# Fitting an antibody to a mixed surface on MacB

This site on MacB, the macrolide export ATP-binding/permease protein of Enterobacterales, mixes charged and polar groups with aromatic and aliphatic patches. A binder must cover the greasy parts while compensating the polar groups for the water they lose.

Target sequence: MINLHIREKKFRDKTILIDTSMEIMEGGFYIITGPSGVGKSSLLNIIGLLDGDFFGDYIFYGEKICSCDRNKMQELRRLYFGYVFQDSLINERQDLTRNTLCSVEYSKQKDKKKNVDQLLSMVGLHFKNGCSSVLSGGEKQRLALARALIKQPKILLADEPTASLDRENKKVIMNILNSFNNDGGTIIMVTHDFELITNNMEVITLNNC

Starting antibody Fv: VH: QVQLQESGPGLVKPSETLSLTCTVSGFSVGNRAWHWVRQAPGKGLEWLGVIRLLGLTNYNTPFTSRLTISVDTSKNQFSLKLSSVTAADTAVYYCARQSLGGLDHWGQGTLVTVSS VL: EIVLTQSPDFQSVTPKEKVTITCRASQSVVYELHWYQQKPDQSPKLLIKHVSSLQSGIPSRFSGSGSGTDFTLTINSLEAEDAATYYCQQSLDYPRTFGQGTKLEIK

Folding the sequences together gives this model.
Amino acid sequence: MINLHIREKKFRDKTILIDTSMEIMEGGFYIITGPSGVGKSSLLNIIGLLDGDFFGDYIFYGEKICSCDRNKMQELRRLYFGYVFQDSLINERQDLTRNTLCSVEYSKQKDKKKNVDQLLSMVGLHFKNGCSSVLSGGEKQRLALARALIKQPKILLADEPTASLDRENKKVIMNILNSFNNDGGTIIMVTHDFELITNNMEVITLNNC
Amino acid sequence: QVQLQESGPGLVKPSETLSLTCTVSGFSVGNRAWHWVRQAPGKGLEWLGVIRLLGLTNYNTPFTSRLTISVDTSKNQFSLKLSSVTAADTAVYYCARQSLGGLDHWGQGTLVTVSS
Amino acid sequence: EIVLTQSPDFQSVTPKEKVTITCRASQSVVYELHWYQQKPDQSPKLLIKHVSSLQSGIPSRFSGSGSGTDFTLTINSLEAEDAATYYCQQSLDYPRTFGQGTKLEIK
């Protein structure tokens, strides 16, 4: 699915990744670990085509992707990638349906609206009425996950998706991620919570430069 | 060793509901996505719909008001109901498993005839 | 809805010859194109996933190429057992769609 070679990645003139290579297989569940500040989030953003500013090669389904082709990168992000961040980025002034659909291309939002209530129920958010500002941090994270999933990505990138969650909310989030992976979805997750790692997951440890 | 097998009545009267079950062996129906595809005699393949993990469904446009796809994890089965059938619904019906977009395992197919 | 148009609808071919079947999408499907073989009175069988990924147990004489809107299935040295109807299918968007099919017969 993805073959990535990073010869060098700089942030504010500091090299944060060097000679980093990885192969992401379809349907894999990958865990990126390592010391704080080692470049885990930068690696995740490169994999997700959110950051093309590095020296190296990015190959997607056998095609080399040039960071200079902004239209191609945007197309691939829209069609193949979903994103879940530690900060849920929920618009608190909008209802649950609107927050869920905002990741979906405007021309297709009507077609996906029929599945919104079912998806919200599966993530444990069956509110008929309510602004998103009344949600707990765990509920906001579950809403952010629904937002990522409604567009039906093949690859889900999760940056510390459970970091500020209690045990029950961690279990809910992990059940949803495992369901996505069992459906054939590919997951790349940054986490420090080693209790979440299971035998079906591949751990990639980053070390300091 | 994943095997899928369709079962149900071979004859259905017009205006009634066509009901089929796909029994899955060697793999959990709780994993992957599960499709129904049909083929009218002498015609090509027509995609009907899918049910995925988390119960999300998508139906082909002509069938959105008549088609229901469901999963029974306790029996390791998924099913199709097509209401208000006509002779145009006469076809071989296949169930299939999705693997990364492709349909990698198919049932043997079952012919359903809609006739008085 | 993404329409897939196959060419030709029918082809009568001599064993050992190279056969080419094309599939054109009404809009880009990027890499989301798959090929199936259906022999008479049998279920469809997945040959190729994601344009060019040959499935386990499929003979190496089968290959796929293309991207975007134009795709090709190639049989480099036709065998008698390859007489079948071939379908392309897109998985980019719902509804999923199949091409109309290409029937290959042996001369």
């Amino acid at each position: 699915m993805i073959n990535l070679h990073i010869r060098e990645k700089k942030f504010r003139d500091k090299t944060i990744l060097i000679d980093t290579s990885m192969e992401i297989m379809e349907g894999g569940f990958y865990i990126i670990t390592g010391p704080s500040g080692v470049g885990k989030s930068s690696l995740l953003n490169i994999i997700g085509l959110l950051d093309g500013d590095f020296f190296g090669d990015y190959i997607f389904y056998g095609e080399k992707i040039c960071s200079c082709d902004r239209n191609k990168m945007q197309e691939l992000r829209r069609l193949y990638f979903g994103y879940v961040f530690q900060d849920s980025l929920i618009n608190e002034r909008q209802d649950l349906t609107r927050n869920t659909l905002c990741s979906v291309e405007y021309s297709k939002q009507k077609d996906k609206k029929k599945n919104v209530d079912q998806l919200l129920s599966m993530v444990g958010l069956h509110f008929k009425n309510g602004c998103s500002s009344v949600l707990s941090g765990g509920e906001k994270q579950r809403l952010a996950l629904a937002r990522a999933l409604i567009k039906q990505p093949k690859i889900l990138l999760a940056d510390e998706p459970t970091a500020s969650l209690d045990r029950e909310n961690k279990k809910v989030i992990m059940n949803i991620l495992n369901s996505f992976n069992n459906d054939g979805g590919t997951i790349i997750m940054v986490t420090h919570d080693f209790e979440l790692i299971t035998n079906n997951m591949e751990v990639i440890t980053l070390n300091n430069c | 060793q994943v095997q899928l097998q369709e079962s149900g009545p071979g004859l259905v009267k017009p205006s009634e509901t066509l009901s089929l079950t796909c029994t899955v062996s060697g793999f959990s129906v709780g994993n992957r996505a599960w499709h129904w595809v049909r083929q009218a005699p002498g015609k090509g393949l027509e995609w009907l719909g899918v049910i995925r993990l988390l119960g999300l469904t998508n139906y082909n446009t002509p069938f959105t008001s008549r088609l229901t796809i469901s999963v029974d994890t306790s029996k390791n089965q998924f099913s199709l109901k097509l209401s208000s059938v006509t002779a145009a619904d006469t076809a071989v019906y296949y169930c299939a498993r999705q693997s990364l977009g492709g349909l990698d395992h198919w049932g043997q197919g079952t012919l359903v005839t809609v006739s008085s | 809805e993404i329409v897939l148009t196959q060419s030709p609808d029918f082809q009568s071919v001599t064993p050992k010859e190279k056969v080419t079947i094309t599939c054109r999408a009404s809009q880009s499907v990027v890499y989301e194109l798959h090929w199936y073989q259906q022999k008479p009175d049998q279920s469809p069988k997945l040959l190729i996933k994601h344009v060019s990924s040959l499935q386990s147990g499929i003979p190496s004489r089968f290959s796929g190429s293309g991207s975007g809107t134009d795709f090709t299935l190639t049989i480099n040295s036709l065998e008698a057992e390859d007489a079948a109807t071939y379908y392309c299918q897109q998985s980019l968007d719902y509804p999923r769609t199949f091409g109309q099919g290409t029937k290959l017969e042996i001369k």

Every structure and outcome here is predicted, with no binding measurements involved. Binder residues are marked HC (heavy chain) or LC (light chain), and unmarked residues belong to MacB. Numbering runs sequentially along each chain.

## 1. LC E32I

Q: How does LC E32I bind compared with the starting design?

A: It is predicted to bind more weakly, so the start stays. LC Glu32 hydrogen-bonds to Tyr80, rests against it and forms a salt bridge with Lys154. Isoleucine can make neither polar interaction, which may explain why no reliable binding mode emerges.

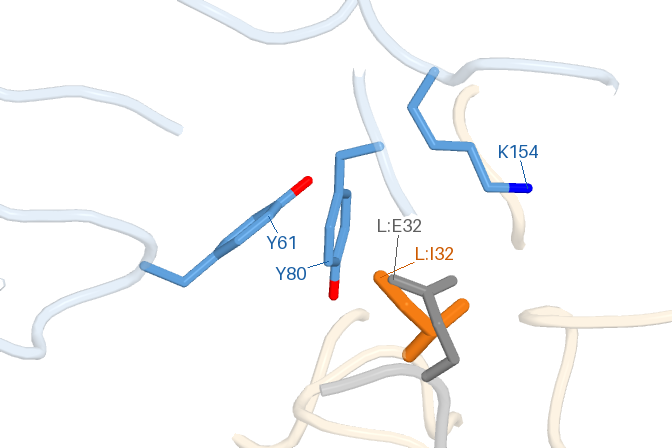
LC E32I, with the old side chain in gray, the new in orange, and MacB's Tyr61, Tyr80 and Lys154 in blue. Throughout, dashed lines are the polar contacts of just the one model drawn; only those that persist from model to model count as bonds in the text.

## 2. HC R32N/LC L92I

Q: Does HC R32N/LC L92I help, hurt or make no difference?

A: It helps predicted binding, and both mutations are kept. HC Asn32 retains the backbone-to-backbone hydrogen bond with Asn182 but loses arginine's additional bond there. LC Ile92 touches Leu79 as leucine does. Elsewhere, HC Arg52 gains a salt bridge with Asp183, and HC Leu56 reaches Asn115. Neither mutation can be credited alone.

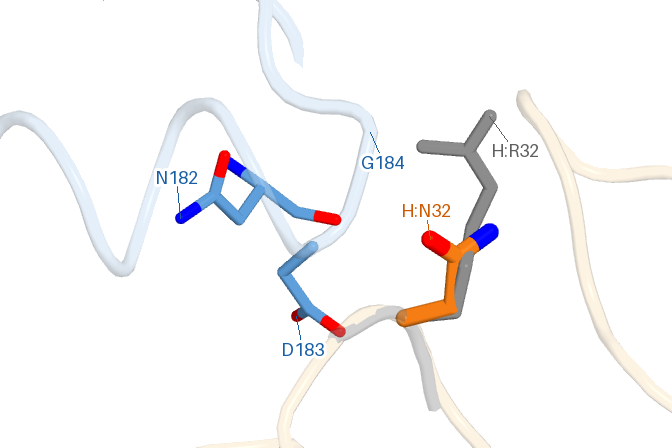
HC R32N beside Asn182, Asp183 and Gly184.

## 3. HC L100Y/LC V30H

Q: Would ordering HC L100Y/LC V30H give me a better binder?

A: No, a far worse one is predicted. HC Leu100 lies against Glu26 and Gly184, and LC Val30 against Glu75 and Tyr80. The variant cannot be placed reliably, perhaps because one or both rings are too bulky.

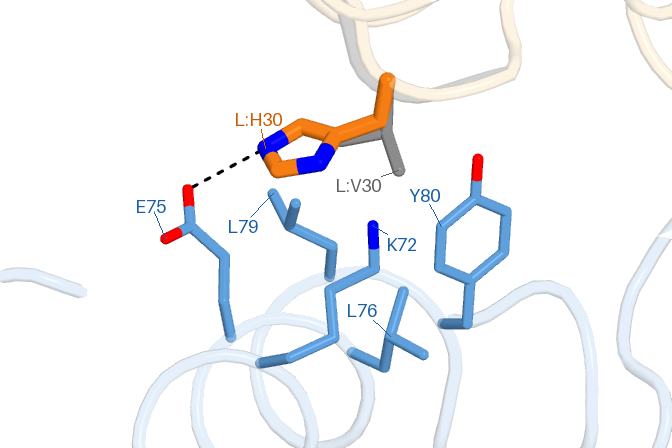
LC V30H near Glu75, Leu79 and Tyr80.

## 4. HC L56I

Q: Should HC L56I count as a gain-of-binding mutation?

A: No, predicted binding falls sharply. HC Leu56 sits against Asn115 and Gln118, whereas isoleucine leaves the complex uncertain. These side chains are isomers, so the branch position probably matters more than greasiness.

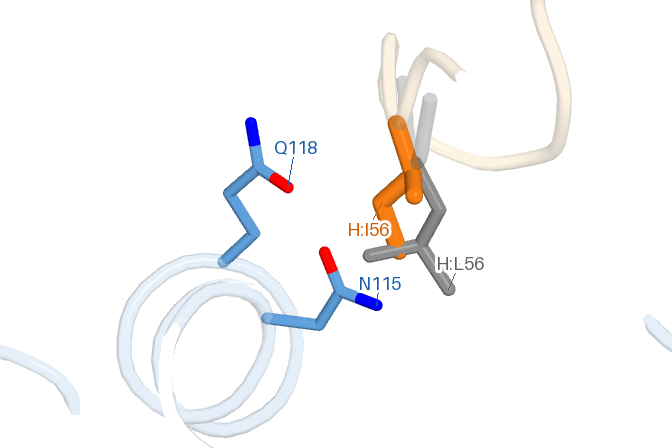
HC L56I beside Asn115 and Gln118.

## 5. HC L53S

Q: Does HC L53S bind more tightly than the best design so far?

A: Yes, far more tightly in the prediction, and it is carried forward. In CDR-H2, HC Leu53 presses against polar Ser179 and Asp183. Serine keeps the Asp183 contact and hydrogen-bonds to the backbone of Ser179. A small hydroxyl group apparently suits this spot better than hydrocarbon.

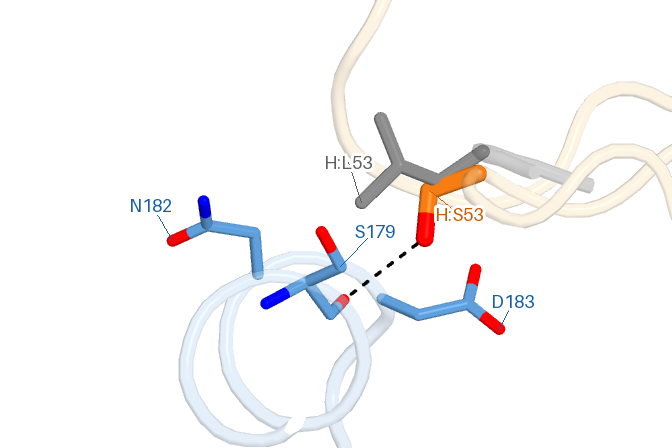
HC L53S with Ser179, Asn182 and Asp183.

## 6. HC R52F/L54R

Q: Is binding better after HC R52F/L54R?

A: No, it is computed to be worse. HC Phe52 still touches Asp183 but loses the salt bridge. HC Arg54 keeps leucine's contacts with Met122 and Ser179 but loses the backbone hydrogen bond to Gln118. Either loss could matter, as could placing charge beside methionine.

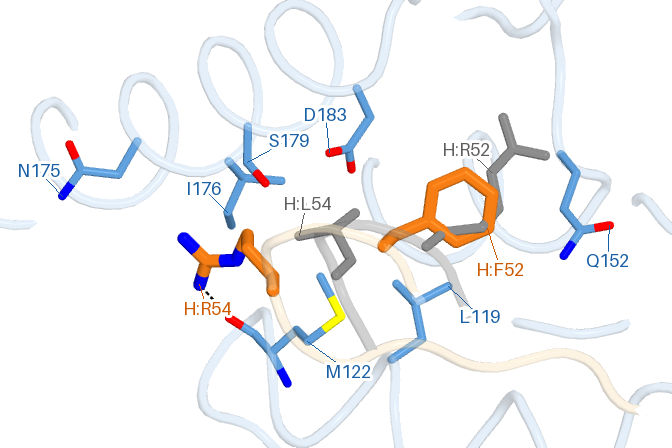
HC R52F/L54R near Met122, Ser179 and Asp183.

## 7. HC S53I/LC E32D

Q: How does HC S53I/LC E32D compare with the best design so far?

A: Its modelled binding is much weaker. HC Ile53 touches Ser179 and Asp183 without serine's hydrogen bond. The shorter LC Asp32 still bonds to Tyr80 and trades packing against Lys154 for a salt bridge. The HC Asn31 bond to Asn182 and the LC Lys49 salt bridge to Glu26 disappear. Design 5 makes the lost serine a plausible cause, though both mutations may contribute.

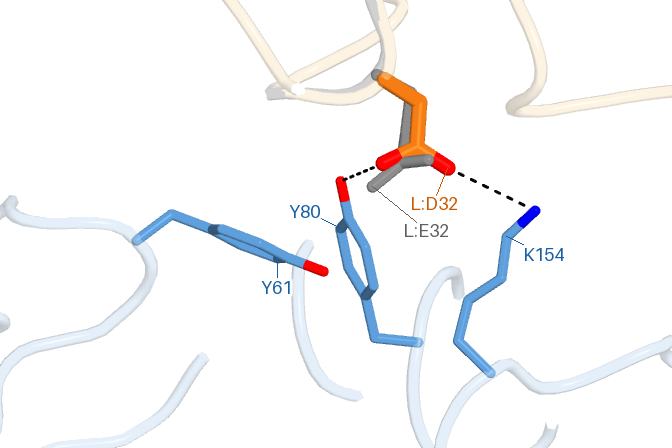
LC E32D with Tyr61, Tyr80 and Lys154.

## 8. LC E32I

Q: On the best design so far, is LC E32I helpful, harmful or neutral?

A: It hurts predicted binding badly. LC Glu32 here hydrogen-bonds to Tyr80 and touches Lys154 without a salt bridge, and isoleucine again yields no trustworthy structure. Glutamate's value therefore seems to extend beyond ion pairing.

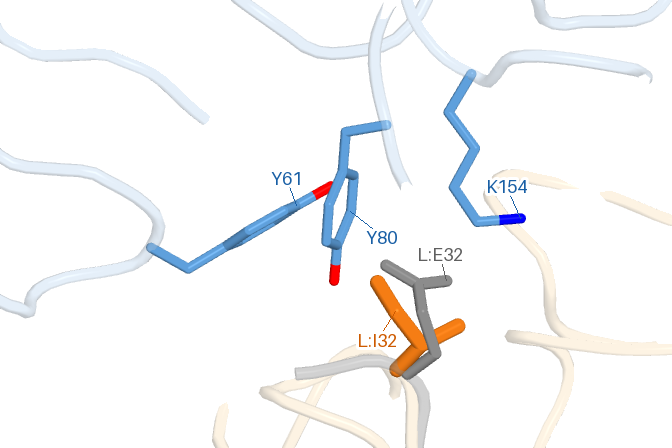
LC E32I laid onto the earlier design's pose, near Tyr61, Tyr80 and Lys154.

## 9. HC N58T/LC Y31M

Q: Would HC N58T/LC Y31M be a better binder to order?

A: No, it is expected to be worse. HC Thr58 loses asparagine's hydrogen bond to Gln152. LC Tyr31 spreads across Phe60, Tyr61, Glu63 and Tyr80, bonding to Glu63 and, through its backbone, to Tyr80. Methionine keeps only the Tyr61 contact. The HC Asn31 hydrogen bond and LC Lys49 salt bridge also go, so the cause cannot be isolated.

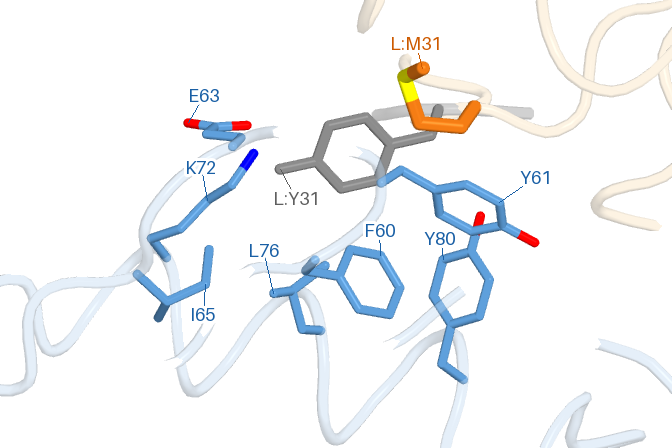
LC Y31M among Phe60, Tyr61, Glu63 and Tyr80.

## 10. HC L56H

Q: Is HC L56H a gain-of-binding variant?

A: No, it is predicted to lose binding. HC Leu56 contacts Asn115, Gln118 and Gln152. Histidine hydrogen-bonds to Gln118 and touches Met122, but leaves Asn115 and Gln152. The new bond seemingly cannot replace leucine's fit.

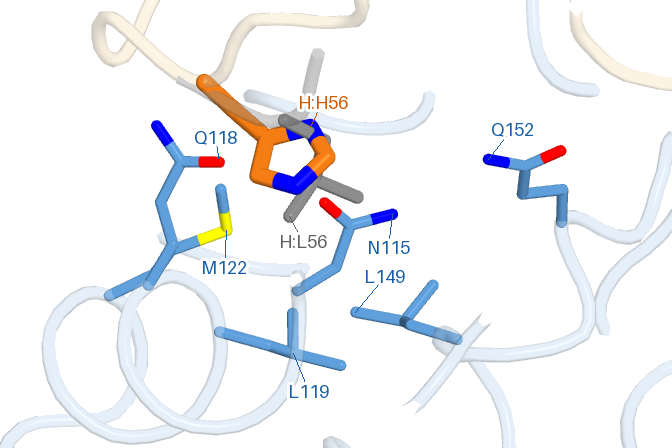
HC L56H near Asn115, Gln118, Met122 and Gln152.

## 11. HC and LC unchanged except for LC H50M

Q: Does LC H50M bind more tightly than the best design so far?

A: No, far less tightly, as modelled. LC His50 lies against Glu26 and Tyr61 and hydrogen-bonds to Glu26, while methionine touches only Tyr61. LC Lys49 also loses its salt bridge to Glu26. Depriving that carboxylate of partners probably outweighs a regained salt bridge between LC Glu32 and Lys154.

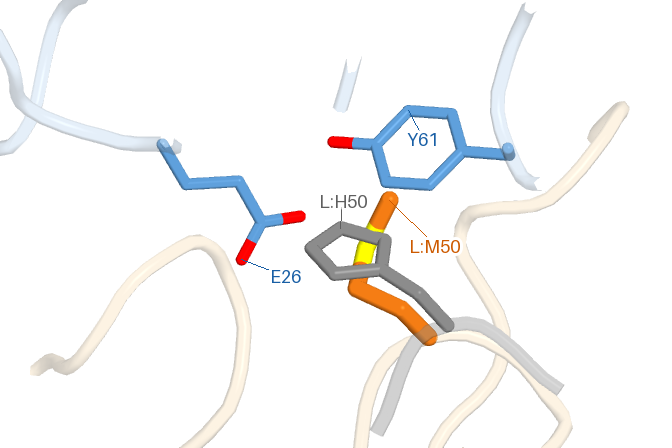
LC H50M beside Glu26 and Tyr61.

## 12. LC S28D

Q: Is binding better after LC S28D, or not?

A: It is predicted to be worse. LC Ser28 only grazes Glu75, and aspartate brings a like charge close to it, suggesting repulsion. HC Asn31 and HC Asn32 also lose their hydrogen bonds to Asn182.

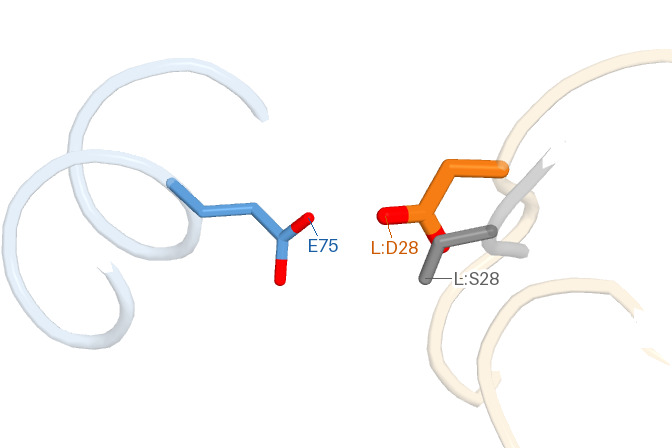
LC S28D beside Glu75.

## 13. HC S99I

Q: How does HC S99I bind relative to the best design so far?

A: More weakly, by prediction. Neither side chain makes lasting contact with MacB from this CDR-H3 position, so the contacts do not explain the result.

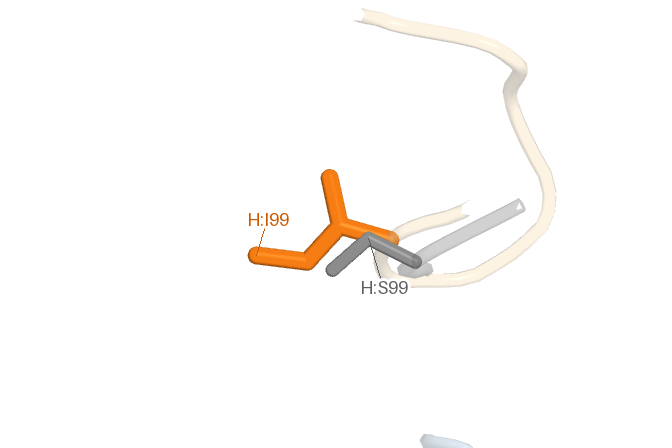
HC S99I, with no MacB residue close enough to be drawn.

## 14. HC R52N

Q: How does HC R52N rate: helps, hurts or neutral?

A: It helps computed binding and is kept. HC Asn52 still touches Asp183 without arginine's salt bridge, and HC Gln98 gains a hydrogen bond to the Asp183 backbone. The HC Asn32 backbone bond to Asn182 and the LC Lys49 salt bridge are lost. The smaller side chain may let the loops settle better around Asp183.

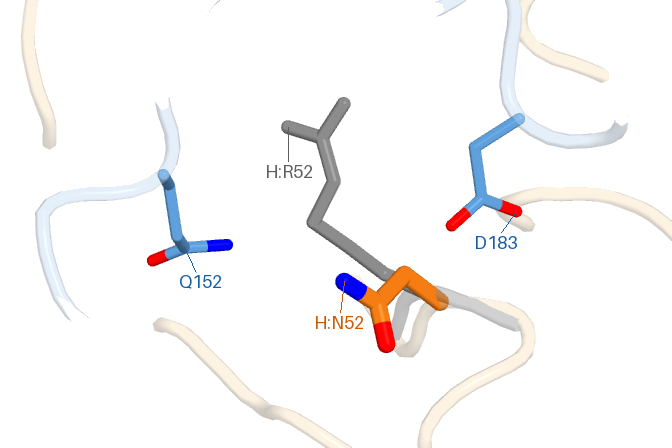
HC R52N with Gln152 and Asp183.

## 15. HC N31D/L54R

Q: Would ordering HC N31D/L54R improve on what I have now?

A: No, it is expected to bind far worse. HC Asp31 loses the hydrogen bond to Asn182 and only brushes it. HC Arg54 gains Phe180 and a salt bridge with Asp183, but gives up Ile176 and the backbone bond to Gln118. Nearby packing also shifts around Ser179 and Gln152. As in design 6, arginine may suit this partly greasy patch poorly, but it is not tested alone.

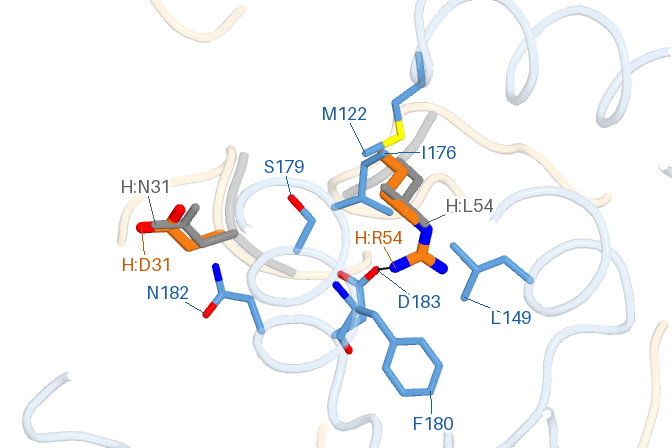
HC N31D/L54R near Met122, Ile176, Asn182 and Asp183.

## 16. HC S53P/L100S

Q: Should HC S53P/L100S be considered a gain in binding?

A: No, a loss is predicted. HC Ser53 hydrogen-bonds to Ser179 and Asp183, while proline, lacking both hydroxyl and backbone NH, merely rests against them. HC Ser100 scarcely reaches Glu26 and Gly184, which leucine covers. HC Asn31 gains a backbone bond with Asp183, but HC Asn52 and HC Gln98 lose their hold on that residue. Either mutation could be responsible.

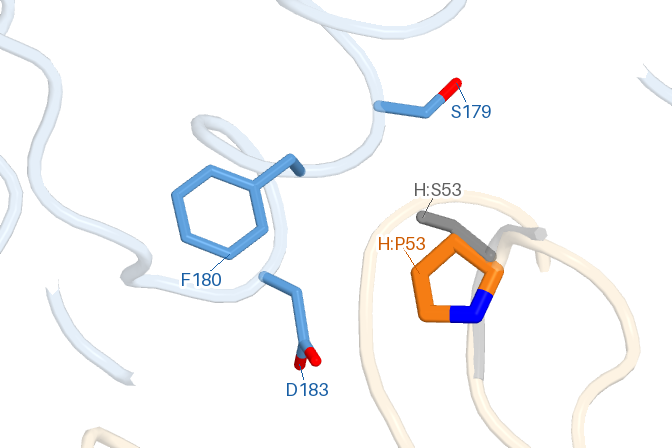
HC S53P beside Ser179, Phe180 and Asp183.

## What the predictions favor

Design 14 is the best overall. It carries HC R32N/R52N/L53S and LC L92I and is predicted to bind far better than the start.

Final sequence: VH: QVQLQESGPGLVKPSETLSLTCTVSGFSVGNNAWHWVRQAPGKGLEWLGVINSLGLTNYNTPFTSRLTISVDTSKNQFSLKLSSVTAADTAVYYCARQSLGGLDHWGQGTLVTVSS VL: EIVLTQSPDFQSVTPKEKVTITCRASQSVVYELHWYQQKPDQSPKLLIKHVSSLQSGIPSRFSGSGSGTDFTLTINSLEAEDAATYYCQQSIDYPRTFGQGTKLEIK

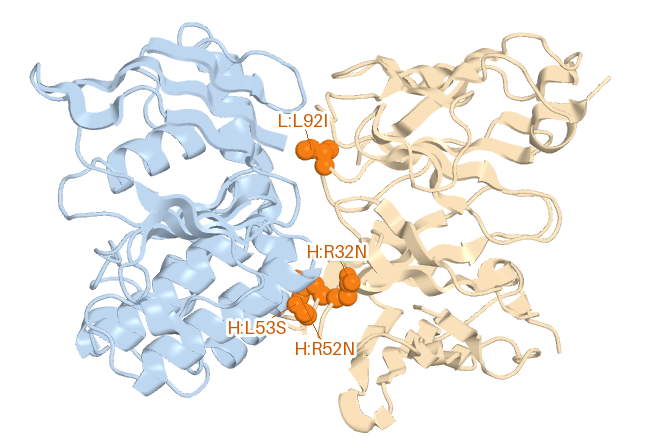
The final complex, with MacB in pale blue, the binder in pale orange and side chains that differ from the start as orange spheres.

Around Ser179 and Asp183, the predictions favor compact, neutral polar side chains, especially HC Ser53 and also HC Asn52. They favor leucine's shape at HC 56, against Asn115 and Gln118, and polar partners for Tyr80 and Glu26, supplied by LC Glu32 and LC His50.

Paired mutations give less certain support for keeping aliphatic HC Leu54, HC Leu100 and LC Val30, aromatic LC Tyr31, and the hydrogen-bonding amides HC Asn31 and HC Asn58.

The predictions disfavor an acid beside Glu75, isoleucine at HC 99, and nonpolar replacements for hydrogen-bonding side chains. An extra salt bridge does not guarantee better predicted binding here, where shape and well-placed hydrogen bonds appear to count for more.